User: The target is a KaiB domain-containing protein from Rhodovibrio.

Target sequence: MSDGGSERQPAAQVDSLTVFIAGDAPSSRQAMTNLTGVLDSLDIPPERLEVVDVLTNPAAALKAGALVTPSLQVKRGQQVYWFLGDLTEQRDLLAFLV

Starting binder: ESVLDLIKEIFKKSPNIPAIFTLVVEDDEGYIVFIIEYDRKEDELKFYKYEDKTLKEATEEELDDFKEYMEENEEEYKEKLKNILEILQ

Folding the sequences together gives this model.
Amino acid sequence: MSDGGSERQPAAQVDSLTVFIAGDAPSSRQAMTNLTGVLDSLDIPPERLEVVDVLTNPAAALKAGALVTPSLQVKRGQQVYWFLGDLTEQRDLLAFLV
Amino acid sequence: ESVLDLIKEIFKKSPNIPAIFTLVVEDDEGYIVFIIEYDRKEDELKFYKYEDKTLKEATEEELDDFKEYMEENEEEYKEKLKNILEILQ
């Protein structure tokens, strides 16, 4: 049951969150750690994040045009935004999601 | 400037953004995944191919095939790479 019935949540206007990784590469592992922490800190359910491993699902990476891993694709309406790298620096992402 | 020149430029402008290029090519047998890393010490790109769950350095023939694919799709790749450069500003 939601608290107070209707409450505003971070990333309410975000249609999708997809992270592209390359297997167990060090930067990909770091991105998953950092991204999981960001979502948890904002109380965004983990099921909102789609994870695409380019090595095992190259078709999805090609369709999305993902050229860099790790990278996070965020869709909001008709706009597509990309956050590149392992998300050690999170300020822009946090501002975007709040 | 070439597609590879733009890729190297992106690596040089993003020394503190840990990332690699992962490029997918579709052919009649399926998908081919190339990984490009940048050796900052030697100032050169290193190319790997993911095949049979193994990441290995690309052969000269595999690299030539990849370059041909990039040339056939040059405008699309250059547009995407220039967008990445804008993100990094």
């Amino acid at each position: 049951m939601s608290d107070g019935g209707s409450e505003r949540q971070p990333a309410a206007q975000v249609d999708s969150l997809t992270v592209f990784i390359a297997g167990d590469a060090p930067s990909s592992r770091q991105a998953m750690t950092n991204l999981t922490g960001v979502l948890d800190s904002l109380d965004i359910p983990p099921e909102r994040l789609e994870v695409v491993d380019v090595l095992t699902n190259p078709a999805a990476a090609l369709k999305a045009g993902a050229l860099v891993t790790p990278s996070l694709q965020v869709k909001r309406g008709q706009q597509v935004y990309w956050f590149l790298g392992d998300l050690t620096e999170q300020r822009d992402l946090l501002a975007f999601l709040v | 400037e070439s597609v590879l020149d733009l890729i190297k430029e992106i690596f040089k402008k993003s020394p503190n953004i840990p990332a690699i290029f992962t490029l997918v090519v579709e052919d009649d047998e399926g998908y081919i995944v190339f990984i490009i890393e940048y050796d900052r010490k030697e100032d050169e790109l290193k190319f790997y191919k993911y095949e049979d769950k193994t990441l290995k350095e690309a052969t000269e023939e595999e690299l030539d095939d990849f370059k041909e694919y990039m040339e056939e799709n040059e405008e699309e790749y250059k547009e995407k790479l220039k967008n990445i450069l804008e993100i990094l500003q």

Advisor: All structures and effects on binding described here are computed predictions, not laboratory measurements.

User: How does the binder fare in the first round, with I20V/I84L/L88F?

Advisor: It ranks about level, so the start remains the running best. In the binder's loop, V20 keeps the backbone hydrogen bond to target T69. On its second helix, position 84 still meets target L67, and the larger F88 rests against target L84. That gain may be offset by binder L23 losing target L67.

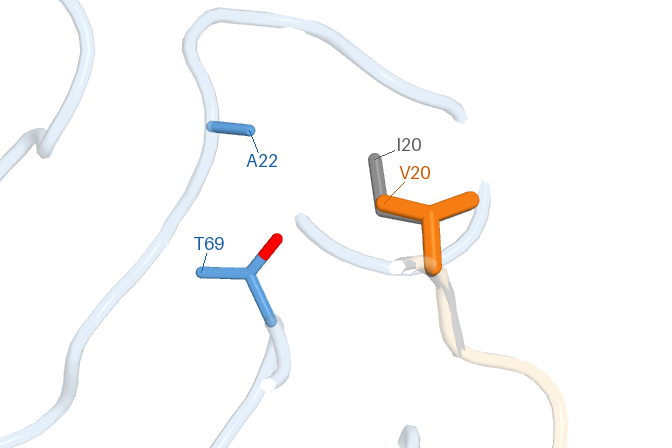
I20V near target A22 and T69, with the old side chain gray, the new one orange and target residues blue. Each close-up shows one of several predicted models, with close polar atoms joined by dashes; the text follows the consensus of the predictions, so the two can differ.

User: What about I20S/F21Y?

Advisor: The pair ranks far lower. The backbone bond at position 20 survives, but on the first strand Y21 touches only target L67, where phenylalanine also reached V68. The added hydroxyl may suit this nonpolar patch poorly, though serine could share the blame.

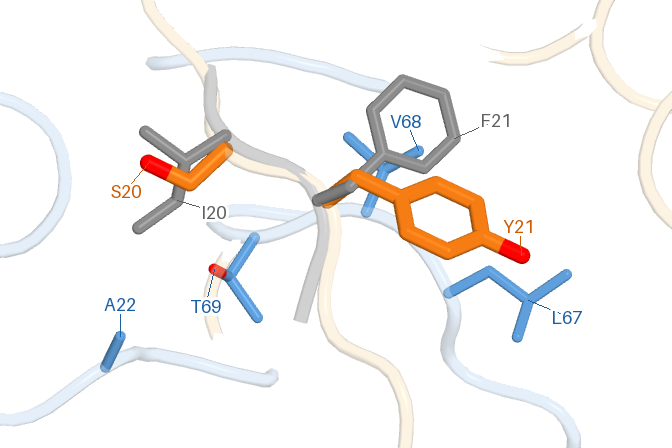
I20S/F21Y beside target A22, L67, V68 and T69.

User: What does L23W/I35M/I87F do?

Advisor: It comes out far behind in the prediction. Originally, binder L23 and I87 lie against target L67 and L84 respectively, while I35 on the second strand grazes target L55. The variant cannot be placed reliably, so crowding by the new rings is only a guess.

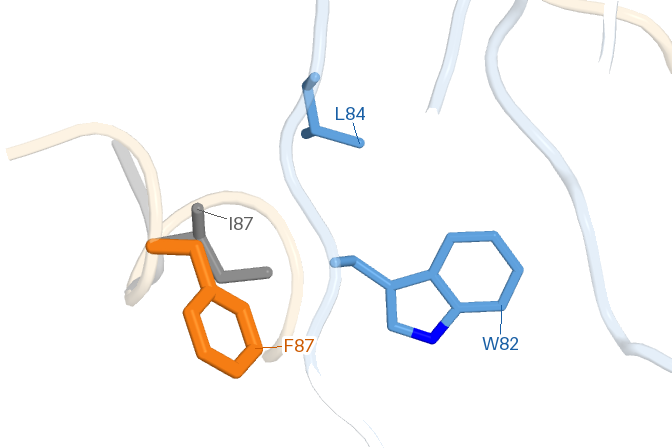
I87F with target W82 and L84.

User: And P18V/F21V?

Advisor: This is far inferior by the score. Binder loop position 18 trades target D86 for S27, and the small V21 keeps target L67 but loses V68. Binder positions 17 and 84 pick up V68, apparently without making up for the changes.

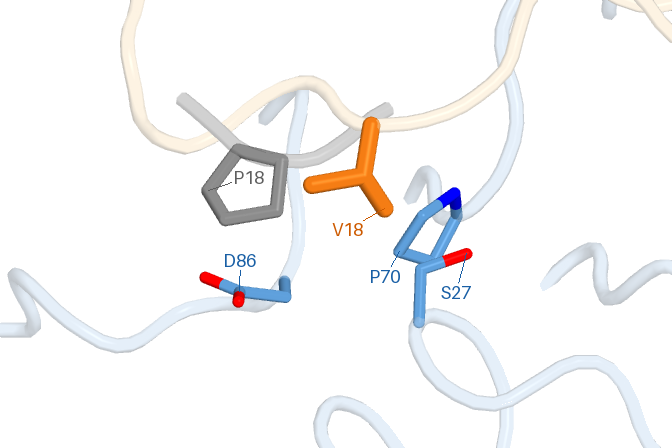
P18V among target S27, P70 and D86.

User: How does I20V/Y77K compare?

Advisor: It ranks much lower. V20 keeps its backbone bond and also leans on target T69. On the second helix, Y77 brushed target L67, whereas lysine finds no lasting partner, and binder L23 and I87 lose their contacts too. Since I20V also appears in the level first round, Y77K is the likelier cause.

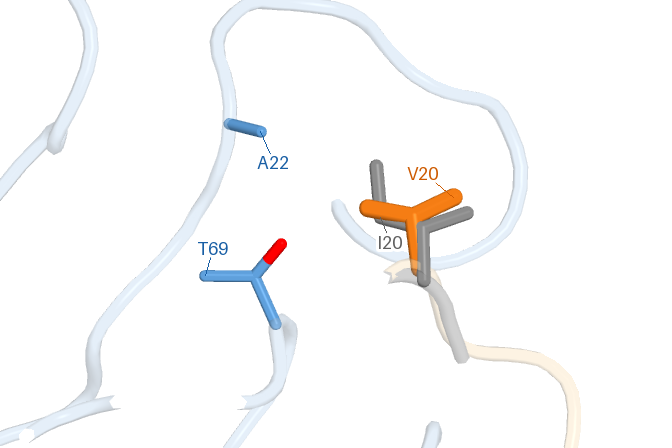
I20V next to target A22 and T69.

User: What happens with I84K/I87F/L88M, all on the second helix?

Advisor: The design falls far behind. K84 exchanges nonpolar contact with target L67 for a hydrogen bond to the backbone of target G65. F87 shifts from target L84 to W82, while M88 meets target L84. Burying a charge beside this greasy surface plausibly costs more than the bond returns, but no substitution is isolated.

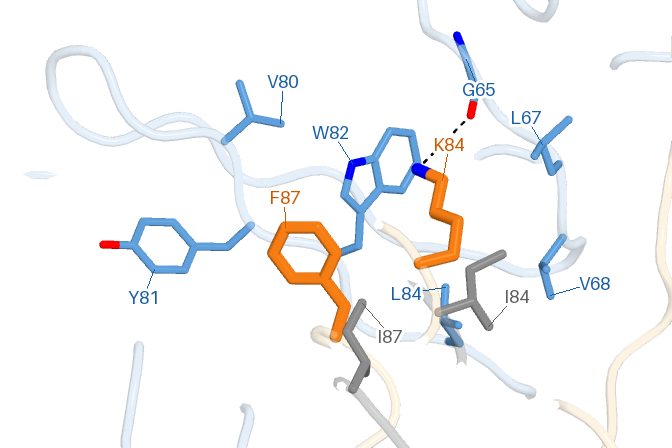
I84K/I87F with target G65, L67, V68, W82 and L84.

User: What does a round with L4I/I20Q give?

Advisor: It ranks higher and becomes the running best. Position 4, on the first helix, has no stable target contact before or after, and Q20 retains the backbone bond to target T69. Binder T22 now hydrogen-bonds to T69 instead of packing there, and I35 settles on target L55, although L23 loses target L67. These indirect shifts may explain the gain, which cannot be assigned to either substitution.

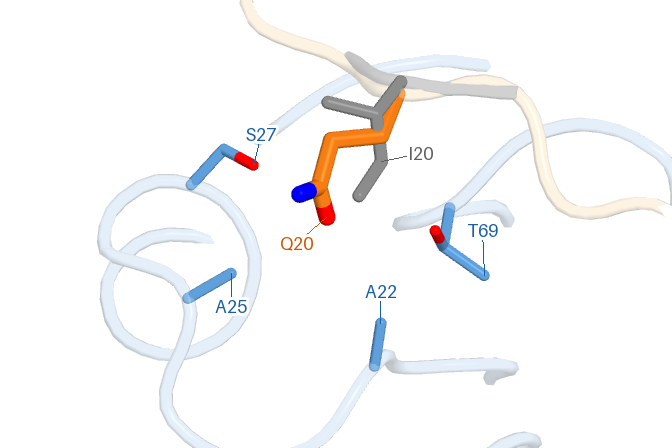
I20Q near target A22, A25, S27 and T69.

User: Building on that, how does I87H/L88T do?

Advisor: It is much inferior by the score. Binder I87 rested on target L84 and L88 skimmed it, but neither polar replacement holds any contact. This suggests that the helix end needs nonpolar side chains to engage the target's strand.

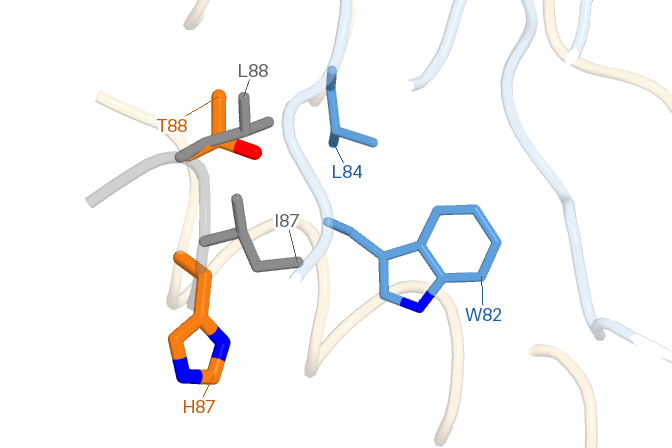
I87H/L88T alongside target W82 and L84.

User: And V24S/Y31H?

Advisor: That ranks far lower. V24 on the first strand and Y31 on the second covered target helix residues P58 and L62, with Y31 also reaching A59. No dependable arrangement emerges for the variant, perhaps because smaller, more polar side chains cannot cover that patch.

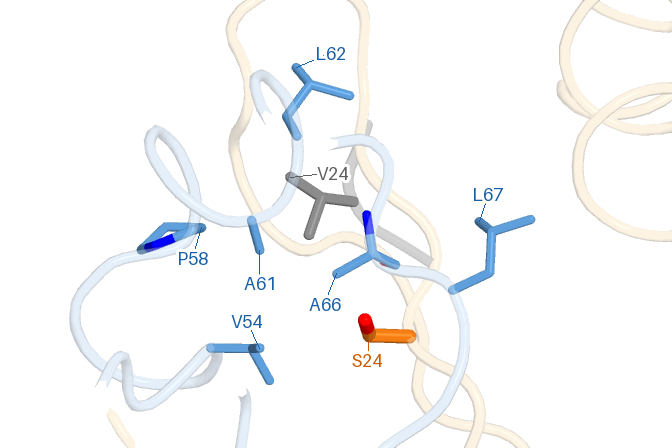
V24S, overlaid on the earlier design's pose, with target V54, P58, A61, L62, A66 and L67.

User: Where does Y31W/I87M land?

Advisor: Far behind the running best. W31 touches target P58, A59 and L62 just as tyrosine did, while M87 leaves target L84 for W82. Losing L84 may matter, or the larger ring may fit awkwardly; the contacts do not settle it.

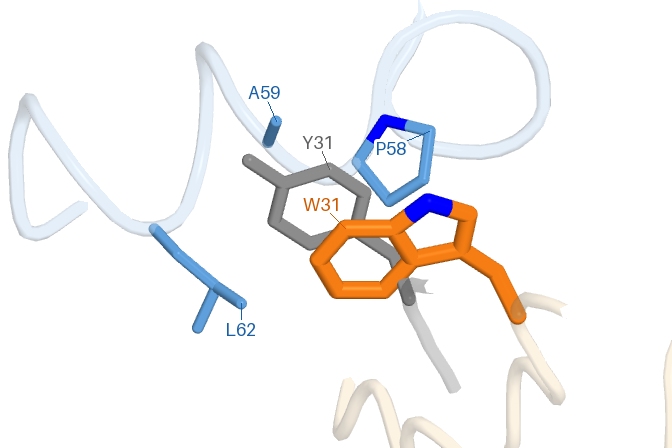
Y31W against target P58, A59 and L62.

User: What comes of T22V/V33L/I84F?

Advisor: A much lower rank. On the first strand, V22 keeps the backbone bond to target L67 but lacks the hydroxyl that bonded to target T69. On the second, L33 moves from target P58 to L55. F84 spreads from target L67 onto V68 and L84. Despite the new contacts, the added bulk may disturb the fit.

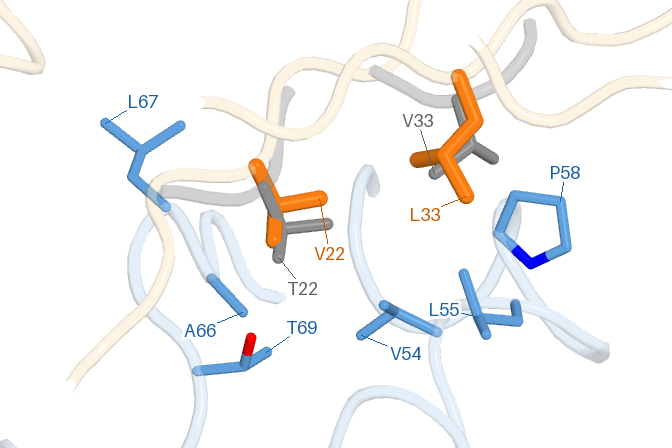
T22V/V33L among target V54, L55, P58, A66, L67 and T69.

User: How about T22A/V24I?

Advisor: This pair comes out ahead and is carried forward. Binder A22 also gives up the hydrogen bond to target T69, so that bond seems dispensable, while keeping target V54 and the backbone bond to L67. I24, one carbon larger than valine, adds target A61 to P58 and L62. Fuller packing against that helix is a plausible reason.

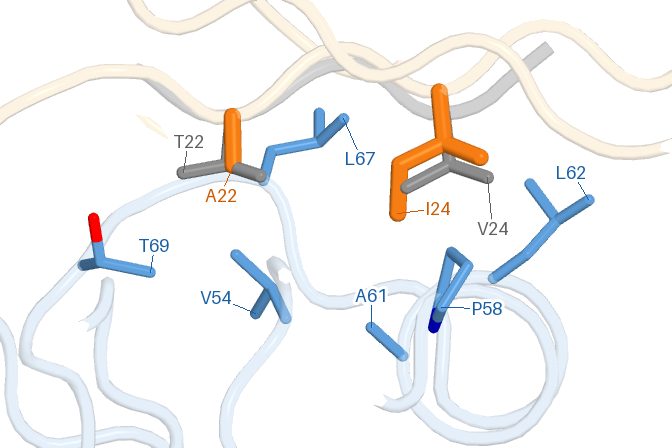
T22A/V24I with target V54, P58, A61, L62, L67 and T69.

User: What is the result of I24L/E26W?

Advisor: By the score it is far inferior. Binder I24 sat against target P58, A61 and L62, while E26, further along the strand, only grazed L62. The variant's placement is too uncertain to say whether leucine's different branching or tryptophan's bulk is responsible.

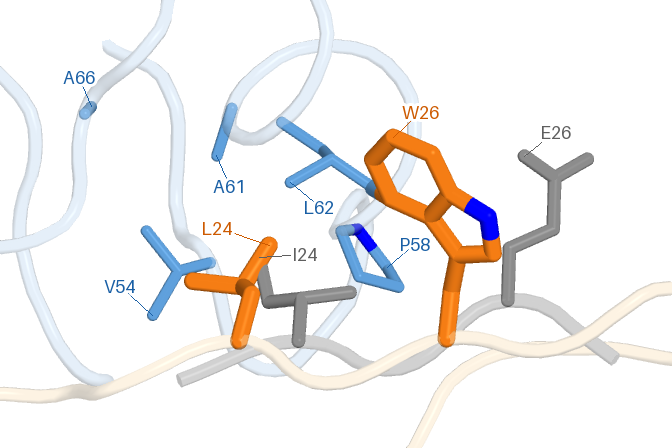
I24L/E26W near target V54, P58, A61, L62 and A66.

User: And A19F/K80M/I84V?

Advisor: It ranks higher, making it the new running best. In the binder's loop, A19 skimmed several target residues, whereas F19 packs against target V68. On the second helix, M80 has less contact with target L67 than lysine had, and V84 keeps target L67 and V68. The ring's nonpolar contact may be what helps, but the three substitutions are not separated.

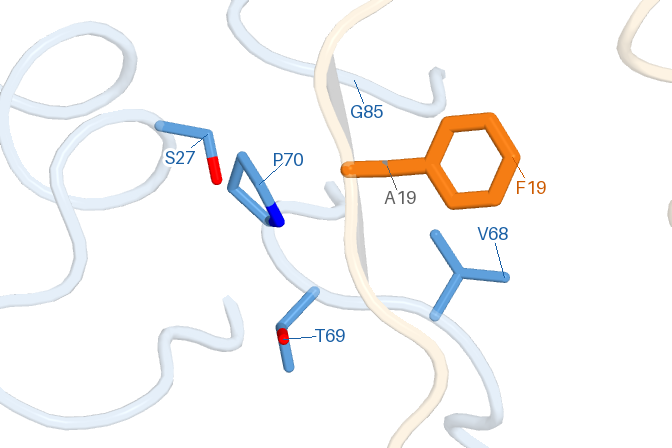
A19F among target S27, V68, T69, P70 and G85.

User: How does I10V/F21I/I24V turn out?

Advisor: It roughly ties, and the running best stays. Position 10, on the first helix, has no steady target contact either way. I21 loses target V68 and V24 loses target A61, so neither contact looks essential here. Binder F19 may now cover V68 well enough, and the tie cautions against crediting I24 alone for the earlier gain.

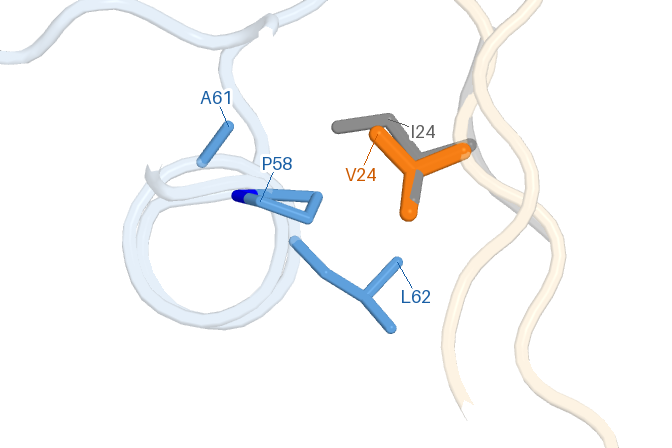
I24V beside target P58, A61 and L62.

User: What about Q20Y/A22L?

Advisor: It comes out behind. Both backbone bonds persist, Y20 adds target A25, and L22 presses on target V54, A66 and L67. The extra contacts do not explain the drop, though larger side chains might strain the backbone pairing.

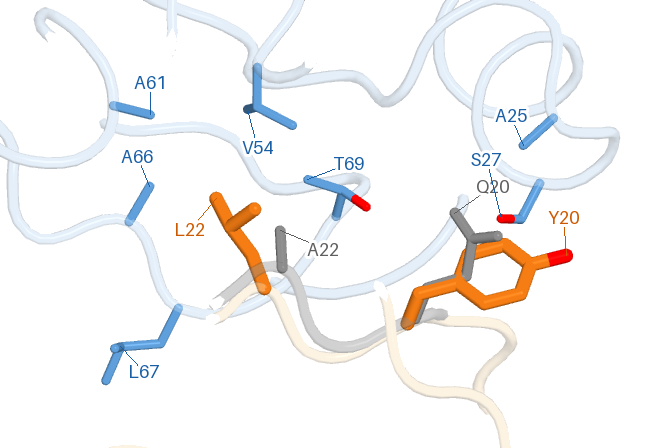
Q20Y/A22L with target A25, V54, A66, L67 and T69.

User: Which design is best overall, and what does this target want?

Advisor: The best carries L4I/A19F/I20Q/T22A/V24I/K80M/I84V. It ranks far higher than the start, with a confidently predicted interface.

Its sequence: ESVIDLIKEIFKKSPNIPFQFALIVEDDEGYIVFIIEYDRKEDELKFYKYEDKTLKEATEEELDDFKEYMEENEEEYKEMLKNVLEILQ

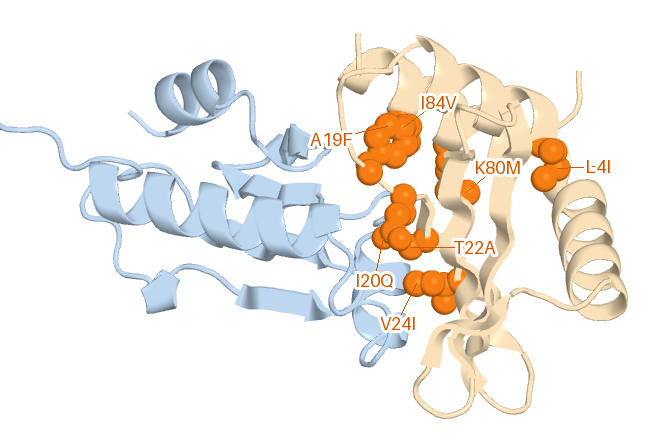
The whole final complex, with the target pale blue, the binder pale orange and side chains that differ from the start as orange spheres.

The predictions favor backbone pairing surrounded by nonpolar packing. Binder P18, Q20 and A22 form backbone hydrogen bonds with target D86, T69 and L67 respectively; position 20 accepts polar glutamine, and alanine suffices at 22. Target L67 and V68 are covered by the binder's aromatic F19 and F21 and aliphatic L23, L81 and V84.

Against the target helix from P58 to L62, the favored binder residues are isoleucine or valine at 24, tyrosine at 31 and valine at 33. Binder I35, Y50 and L55 gather around the target's own L55, and nonpolar I87 and L88 cover the target strand bearing W82 and L84.

Because substitutions come in groups, the warnings are inferences. The predictions disfavor small or polar replacements at binder 24 and 31, polar ones at 87 and 88, lysine at 77 or 84, and tryptophan at 23, 26 or 31. Added bulk can make new contacts without improving predicted binding.